Mutating a minibinder against an alphaproteobacterial N-acetyltransferase

The binder covers two neighbouring parts of this N-acetyltransferase. One is the largely hydrophobic stretch at the start of the chain. The other is a glycine-rich loop that leads into a positively charged helix. All structures and binding outcomes here come from computational prediction, not experiment.

Target sequence: MAIEGIASKYIASLTFKFEPPSPEEFIKFRAACGWGEIGEDIARAALNASVLDVTCRSGEELVGFARVVGDGVLYFYIQDVIVNSDWRGHGIGKRIMCLLMKRLEERAPDGATIGLMAADGKELFYGKFGFQARPTDRLGAGMTQFVKKST

Starting binder sequence: SSYDDLSEEERKRLNARRYKDASELHKALKRYFKEHGMDTPKNRKFLRRLRKFIDRLQKANNAQDEDAADDVMSEIYEHLEENGMLR

Here is the predicted structure of the unmutated complex.
């Protein structure tokens, strides 16, 4: 038996790729986070607009995902960092962030902005990758508005 | 990530299983090395470092520090992959 067959009995192999999930997978992952349901057309359009996408899979199953949005030159915002709850504690979030930061360091010119909005309680996690929580002496708080359409 | 998917009890059980699985893997690899004539200084060093990660995982679990546990698991994956123990 190959030695990799021994390890796989105890720890599942994970595959990381720079590719988007399917619209169906994206919808399910966002809904599992309580971010509401989006339609397939919206999901497809959002994924087509990503600057980068990273998936983590166990076999065919999507178990982690993140994407980068922005202009691909001056502004790179990391969004939708999601790990399947059954797969927490496997280091997936850290490995996704390491891959994204390496690719962004290679791609972003000097003076570009890489940003994100951390989920509550994740500020220290993202701080390990060099992100500075706002506000600071020179930078104001992040500002968010959620678009809501009337019926 | 979903904060509300796991209770404290579910999180503790999940973390305990990861520690147990990593510990059993260490035992299985140690046995495999002996059975296949691979009990070399390099593989003993690999096992010692893996044991150090597993000990850190237990400390993180005992402190209920999910971020530290996740960090150690990332290091365990990297250590296994870099040494050809996992693809």
């Amino acid at each position: 038996m190959a030695i990799e067959g021994i390890a796989s009995k105890y720890i599942a192999s994970l595959t990381f790729k720079f590719e988007p999930p399917s619209p169906e997978e994206f919808i399910k992952f966002r809904a599992a986070c309580g971010w509401g349901e989006i339609g397939e057309d919206i999901a497809r359009a959002a994924l087509n607009a990503s600057v980068l996408d990273v998936t983590c899979r166990s076999g065919e199953e999507l178990v982690g995902f993140a994407r980068v949005v922005g202009d691909g030159v001056l502004y790179f915002y990391i969004q939708d960092v999601i790990v399947n709850s059954d797969w927490r504690g496997h280091g997936i979030g850290k490995r996704i962030m390491c891959l994204l930061m390496k690719r962004l360091e290679e791609r972003a010119p000097d003076g570009a902005t890489i940003g994100l909005m951390a989920a509550d309680g994740k500020e220290l996690f993202y701080g390990k990758f060099g992100f500075q929580a706002r506000p600071t002496d020179r930078l104001g708080a992040g500002m968010t508005q959620f678009v809501k359409k009337s019926t | 990530s979903s904060y509300d998917d796991l209770s404290e009890e579910e999180r503790k059980r999940l973390n305990a299983r990861r520690y147990k699985d990593a510990s059993e893997l260490h035992k299985a690899l140690k046995r495999y090395f002996k059975e296949h004539g691979m009990d070399t200084p390099k593989n003993r060093k690999f096992l010692r470092r893996l044991r150090k990660f597993i000990d850190r995982l237990q400390k993180a679990n005992n402190a209920q520090d999910e971020d530290a546990a996740d960090d150690v698991m990332s290091e365990i994956y990297e250590h296994l992959e870099e040494n050809g123990m996992l693809r």

The binder is an 87-residue miniprotein that meets the target mainly through its first and third helices. Each variant is built on and compared with the reference, the best design so far, which is initially the starting binder. Mutations are always in the binder, and target residues are identified as such.

The first variant combines D67P and L86A. Asp67 forms a salt bridge with target Lys122, and Leu86 rests against target Ala7 and Ser13. The pair is expected to hurt. Proline makes no steady contact and alanine only grazes the target, so either loss could be responsible.

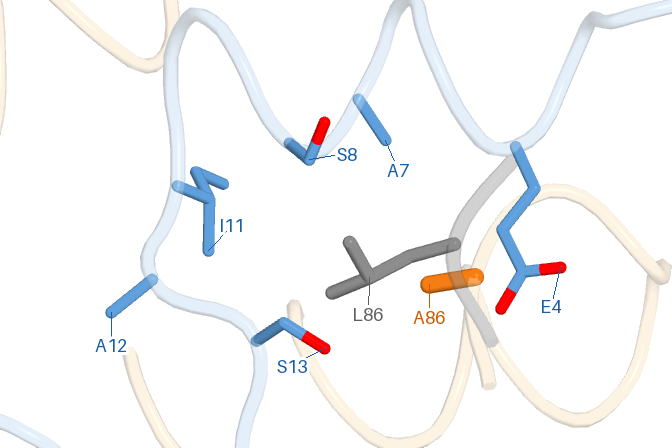
L86A near target Glu4, Ala7 and Ser13, with the old side chain in gray, the new one in orange and target residues in blue. Dashes in these pictures mark polar contacts in a single prediction; the text follows the consensus of the predictions, so the two can differ.

D71P and M85Y come next. Asp71 lies against target Lys94 and pairs with Lys128, while Met85 touches target Ile3. Predicted affinity decreases sharply, and no reliable bound structure emerges. Proline removes a charge and may distort the third helix, though tyrosine could also contribute.

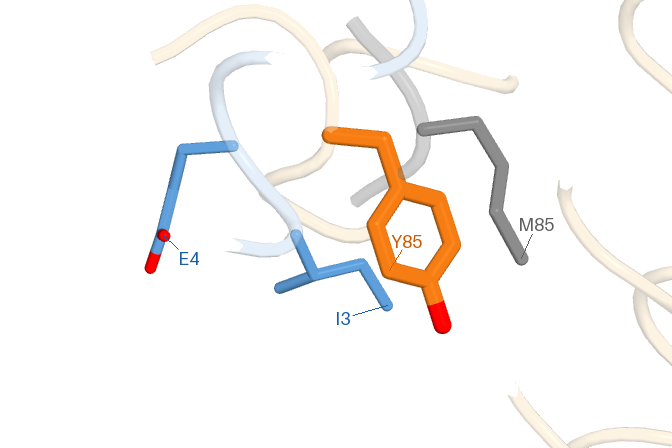
M85Y beside target Ile3 and Glu4.

Another variant carries S1E, D67K and M73R. Ser1 has no steady contact, Asp67 pairs with target Lys122, and Met73 covers target Gly89 and His90. The set is predicted to be severely damaging, leaving the binder's placement uncertain. Two new positive charges facing a basic surface are a plausible cause.

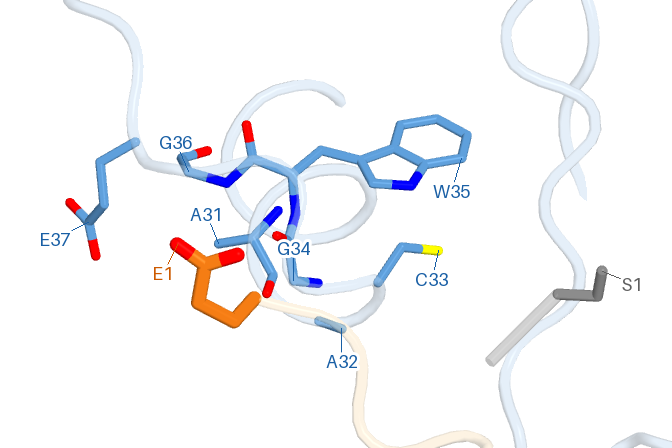
S1E, with the variant laid onto the earlier design's pose, near target residues Ala31 to Glu37.

L6M, L25R and R87H alter three separate regions. Leu6 brushes target Ser85, Leu25 nestles among target Ala7, Tyr10 and Ile11, and the backbone of Arg87 hydrogen-bonds to target Ser13. Together they are expected to hurt badly, and the complex cannot be modelled with confidence. Burying arginine in a hydrophobic patch is the likeliest problem.

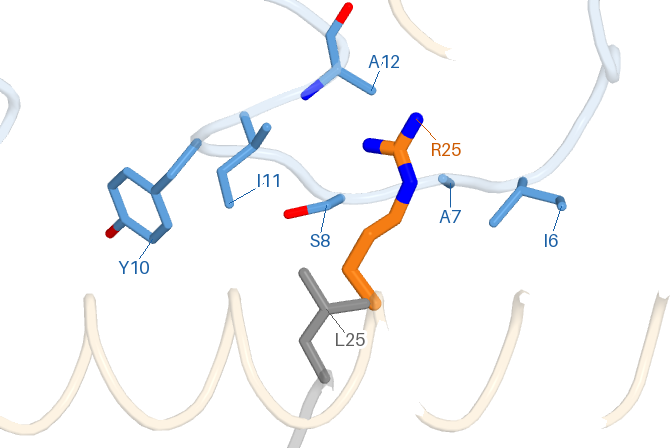
L25R among target Ile6, Ala7, Tyr10 and Ile11.

Now consider Y3F, D71L and E81Y. Tyr3 grazes target Arg88, while Asp71 and Glu81 form salt bridges with target Lys128 and Arg95, respectively. Predicted affinity decreases. Phe3 has no steady contact, Leu71 hardly reaches the target, and Tyr81 lies against target Phe16 and Arg95. The aromatic contact apparently does not repay the lost salt bridges, which also include that of Asp67.

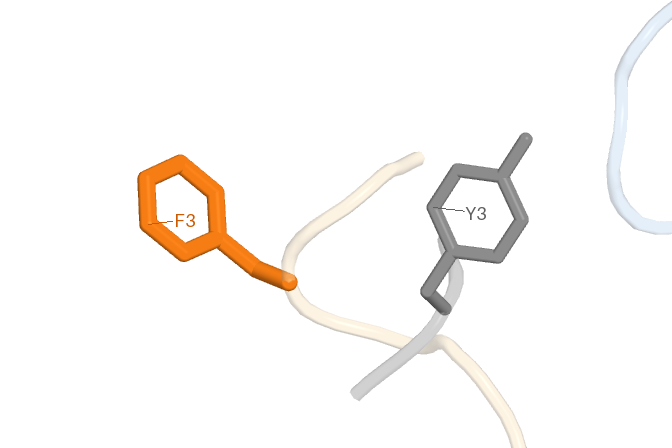
Y3F, with the old binder laid onto the new pose and no target residue close enough to be drawn.

L25V, M73V and S74P replace the leucine on target Ala7, Tyr10 and Ile11, the methionine on target Gly89 and His90, and the serine against target Gly91 and Lys94. This combination is predicted to be highly damaging and yields no trustworthy complex. The valines may be too short, and proline may kink the helix.

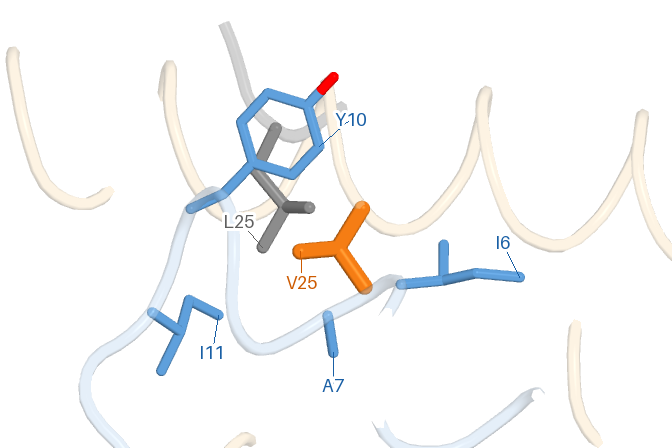
L25V facing target Ile6, Ala7, Tyr10 and Ile11.

M73S changes only the methionine over target Gly89 and His90. Predicted affinity decreases steeply, again without a dependable binding mode. Glycine leaves its backbone exposed, and a long nonpolar side chain can probably cover it as serine cannot. This also fits the earlier variants with arginine and valine here.

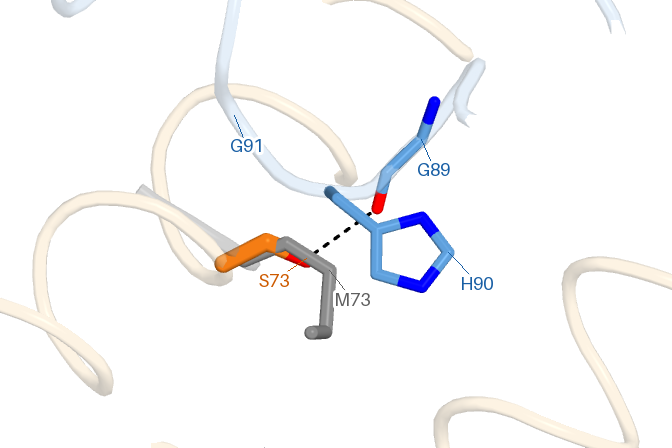
M73S beside target Gly89, His90 and Gly91.

L14Y is paired with S74A. Leu14 only skims target Asp86 and Arg88, and Ser74 sits against target Gly91 and Lys94. The pair is predicted to be advantageous and becomes the reference. Tyr14 leans on target Arg88 and hydrogen-bonds to the backbone of both that residue and Asp86, while binder Asp4 gains a salt bridge to Arg88. Ala74 adds contact with target Arg95. Tyrosine's reach and alanine's small, helix-favoring side chain could both contribute.

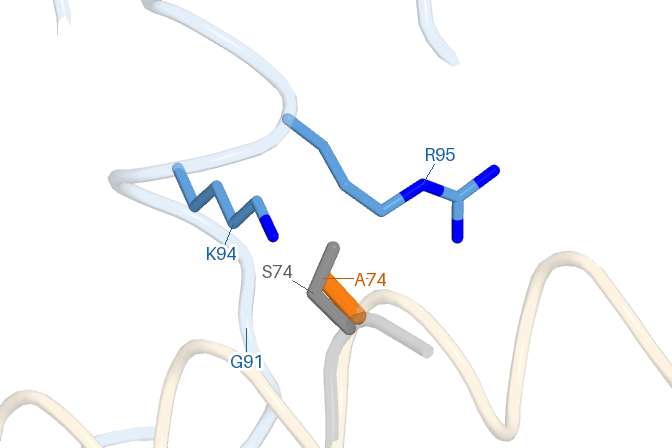
S74A against target Gly91, Lys94 and Arg95.

A74S and M85H then replace the alanine on target Gly91, Lys94 and Arg95 and the methionine on target Ile3. They are expected to hurt considerably. Ser74 misses target Gly91, and Tyr14 loses its hold on target Arg88. His85 still touches target Ile3, but binder Leu29 slides off it. Both sites may prefer nonpolar side chains.

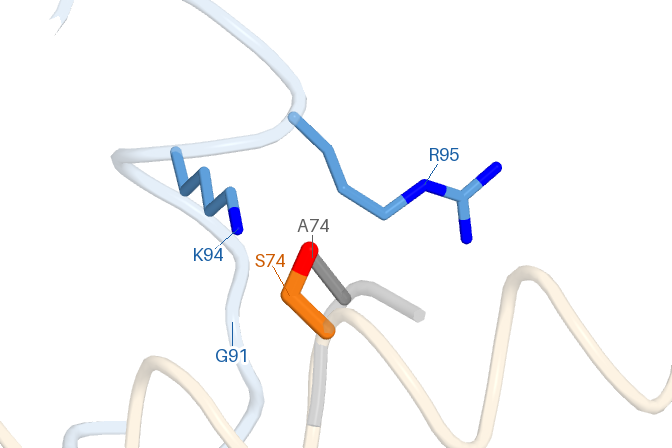
A74S against target Gly91, Lys94 and Arg95.

In K12R, A69I and M85I, the original lysine and alanine have no steady target contact, and the methionine touches target Ile3. Predicted affinity increases, so all three are carried forward. Arg12 remains uninvolved, Ile69 reaches target Gly89, and Ile85 keeps the contact with Ile3. Extra coverage of the loop is a reasonable explanation, although no mutation is tested alone.

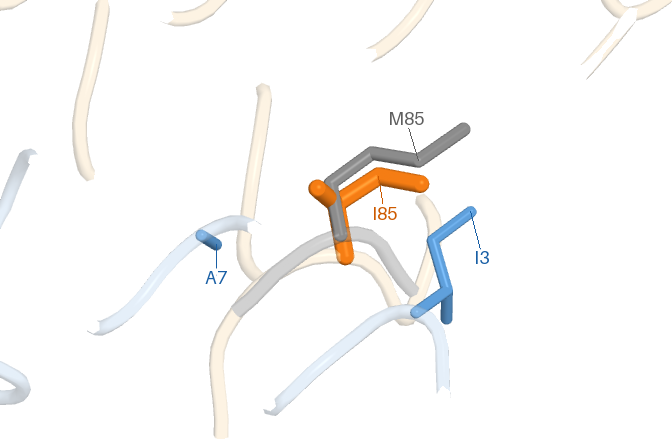
M85I near target Ile3 and Ala7.

L86P replaces the leucine resting on target Ala7 and Ser13. It is predicted to be strongly damaging. Proline touches target Glu4 instead, and binder Arg87 gains a hydrogen bond to the backbone of target Leu14. As with alanine earlier, leucine's packing is lost, and proline may also reshape the binder's tail.

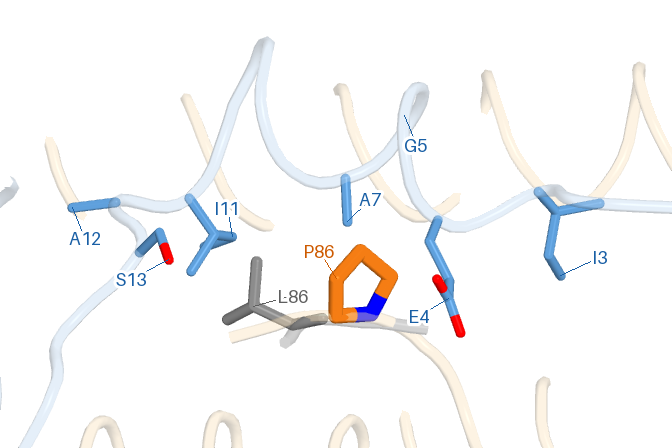
L86P near target Glu4, Ala7 and Ser13.

E75Q neutralizes a glutamate that only brushes target Lys94. The mutation is predicted to be tolerated, without improving on the reference, and is not kept. Glutamine makes no steady contact, suggesting that this peripheral charge contributes little.

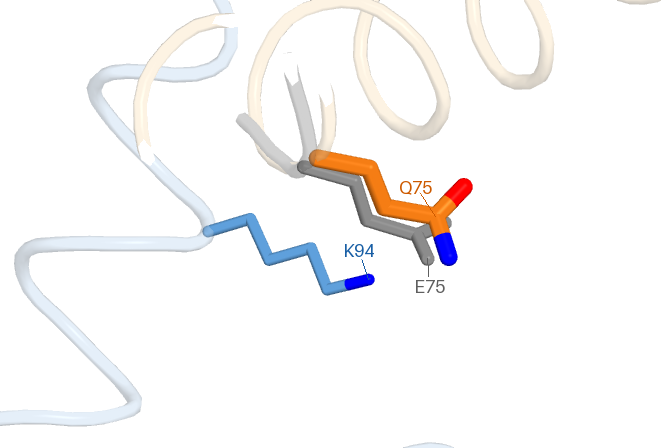
E75Q near target Lys94.

F33I changes one of the side chains around target Ile3. Predicted affinity is essentially unchanged, and the reference stands. Isoleucine scarcely reaches Ile3, but binder Leu25 gains contact with target Ile6, and binder Tyr32 hydrogen-bonds to the backbone of target Met1. These shifts may offset the loss.

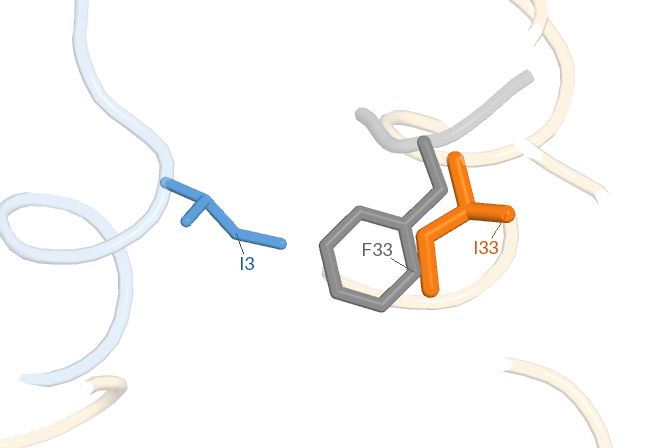
F33I beside target Ile3.

Y77W enlarges a tyrosine that contacts target Ile11, Leu14, His90 and Arg95 and hydrogen-bonds to the backbone of target Ala12. This change is expected to hurt. Tryptophan retains only Leu14 and Arg95 as partners. It lacks the hydroxyl, and its wider ring probably fits less well between the target's two segments.

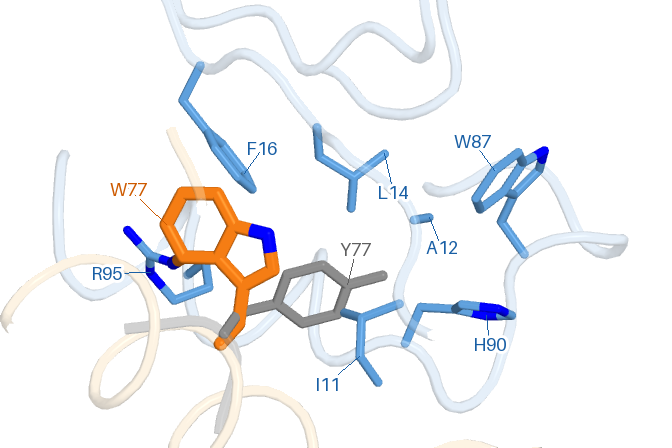
Y77W among target Ile11, Ala12, Leu14, His90 and Arg95.

L25Y, D71S and E81W alter the leucine on target Ala7, Tyr10 and Ile11 and the acids paired with target Lys128 and Arg95. Predicted affinity decreases greatly. Tyr25 adds contact with target Ile6, Ser71 hydrogen-bonds to target Lys94, and Trp81 lies against target Phe16 and Arg95. However, both salt bridges vanish, and binder Phe33, Asp70 and Ala74 lose contacts. Lost charge pairing and added bulk may both be at fault.

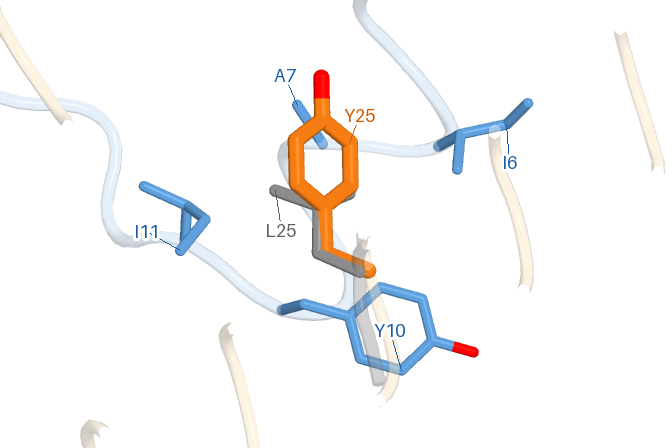
L25Y among target Ile6, Ala7, Tyr10 and Ile11.

S2E replaces a serine in light contact with target Ser85 and Asp86. It is predicted to be tolerated, with no gain, and is not adopted. Glutamate sits near the like charge of target Asp86, but the chain end may be mobile enough to ease the repulsion.

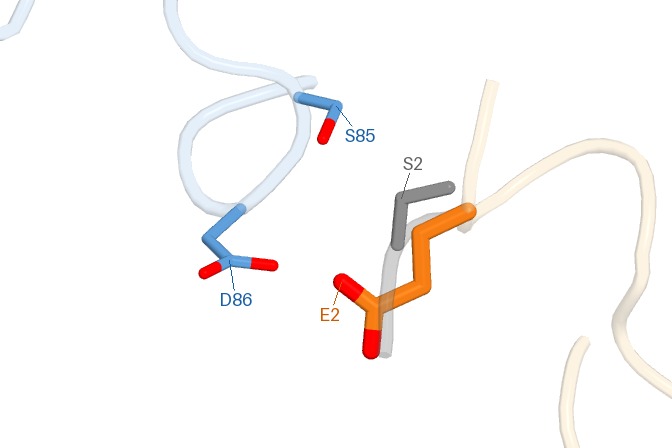
S2E near target Ser85 and Asp86.

A22G, L29E and A74L are made together. Ala22 grazes target Ile11, Leu29 contacts target Ile3, and Ala74 fits against target Gly91, Lys94 and Arg95. The trio is expected to hurt severely, and no convincing bound arrangement is found. Glycine may loosen the helix, glutamate brings charge to a hydrophobic site, and leucine may crowd a tight space.

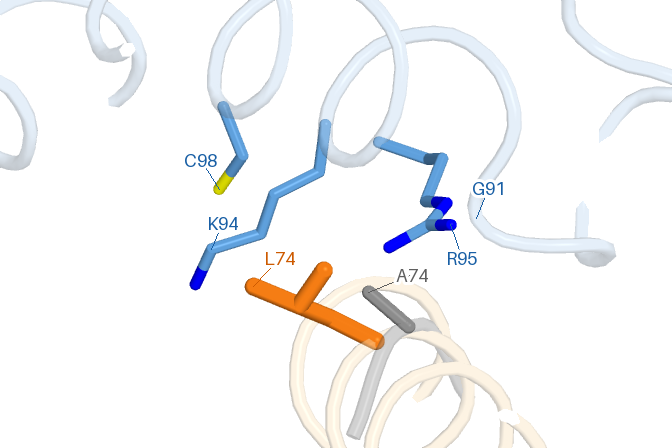
A74L near target Gly91, Lys94, Arg95 and Cys98.

D70E lengthens an aspartate that hydrogen-bonds to the backbone of target Gly89, His90 and Gly91. Predicted affinity increases, making this the new reference. Glutamate bonds instead to the backbone of target Gly91, Ile92, Gly93 and Lys94, and binder Asp67 gains a salt bridge to target Lys128. The extra methylene probably lets the carboxylate reach the start of the target helix, where exposed amide groups welcome a negative charge.

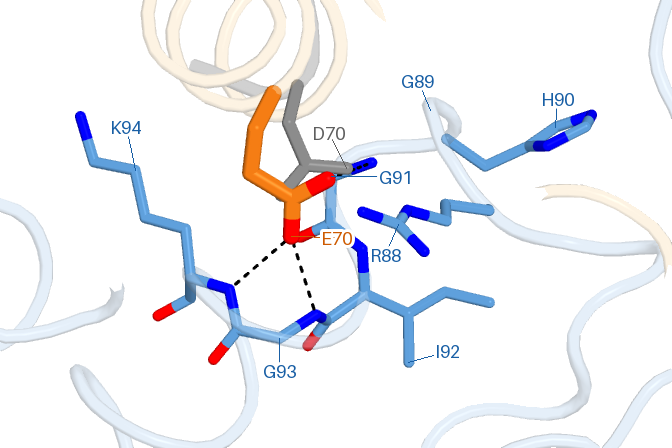
D70E beside target residues Gly89 to Lys94.

The best design overall carries K12R, L14Y, A69I, D70E, S74A and M85I. Its interface is modelled with confidence, and it is predicted to bind far better than the starting binder.

Final binder sequence: SSYDDLSEEERRRYNARRYKDASELHKALKRYFKEHGMDTPKNRKFLRRLRKFIDRLQKANNAQDEDAIEDVMAEIYEHLEENGILR

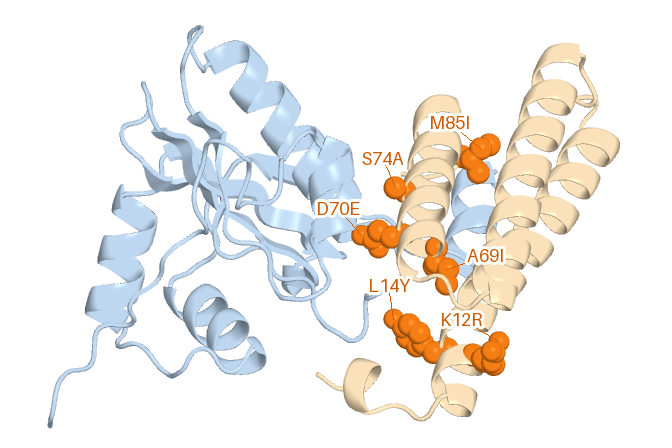
The final complex, with the target in pale blue, the binder in pale orange and side chains that differ from the start as orange spheres.

For this target, the predictions favor close coverage of the glycine-rich loop and adjoining helix. Single mutations give the clearest support: a long nonpolar methionine at binder position 73, glutamate at 70 to meet the backbone, and tyrosine over tryptophan at 77. They also favor leucine over proline at 86, although Leu86 has no steady contact in the final model, so its role is uncertain.

Evidence from combined mutations is less direct. It favors tyrosine at binder position 14 beside target Arg88, isoleucine at 69, a small alanine at 74, and acids at 67, 71 and 81 facing target Lys128, Lys94 and Arg95. The target's hydrophobic patch around Ile3, Ala7, Tyr10 and Ile11 appears to suit aliphatic side chains at binder positions 25, 29 and 85. Positions 2, 33 and 75 accept the substitutions tried. The predictions argue against proline in the third helix, charge in the hydrophobic patch, bulk at 74, and trading salt bridges for aromatic contacts.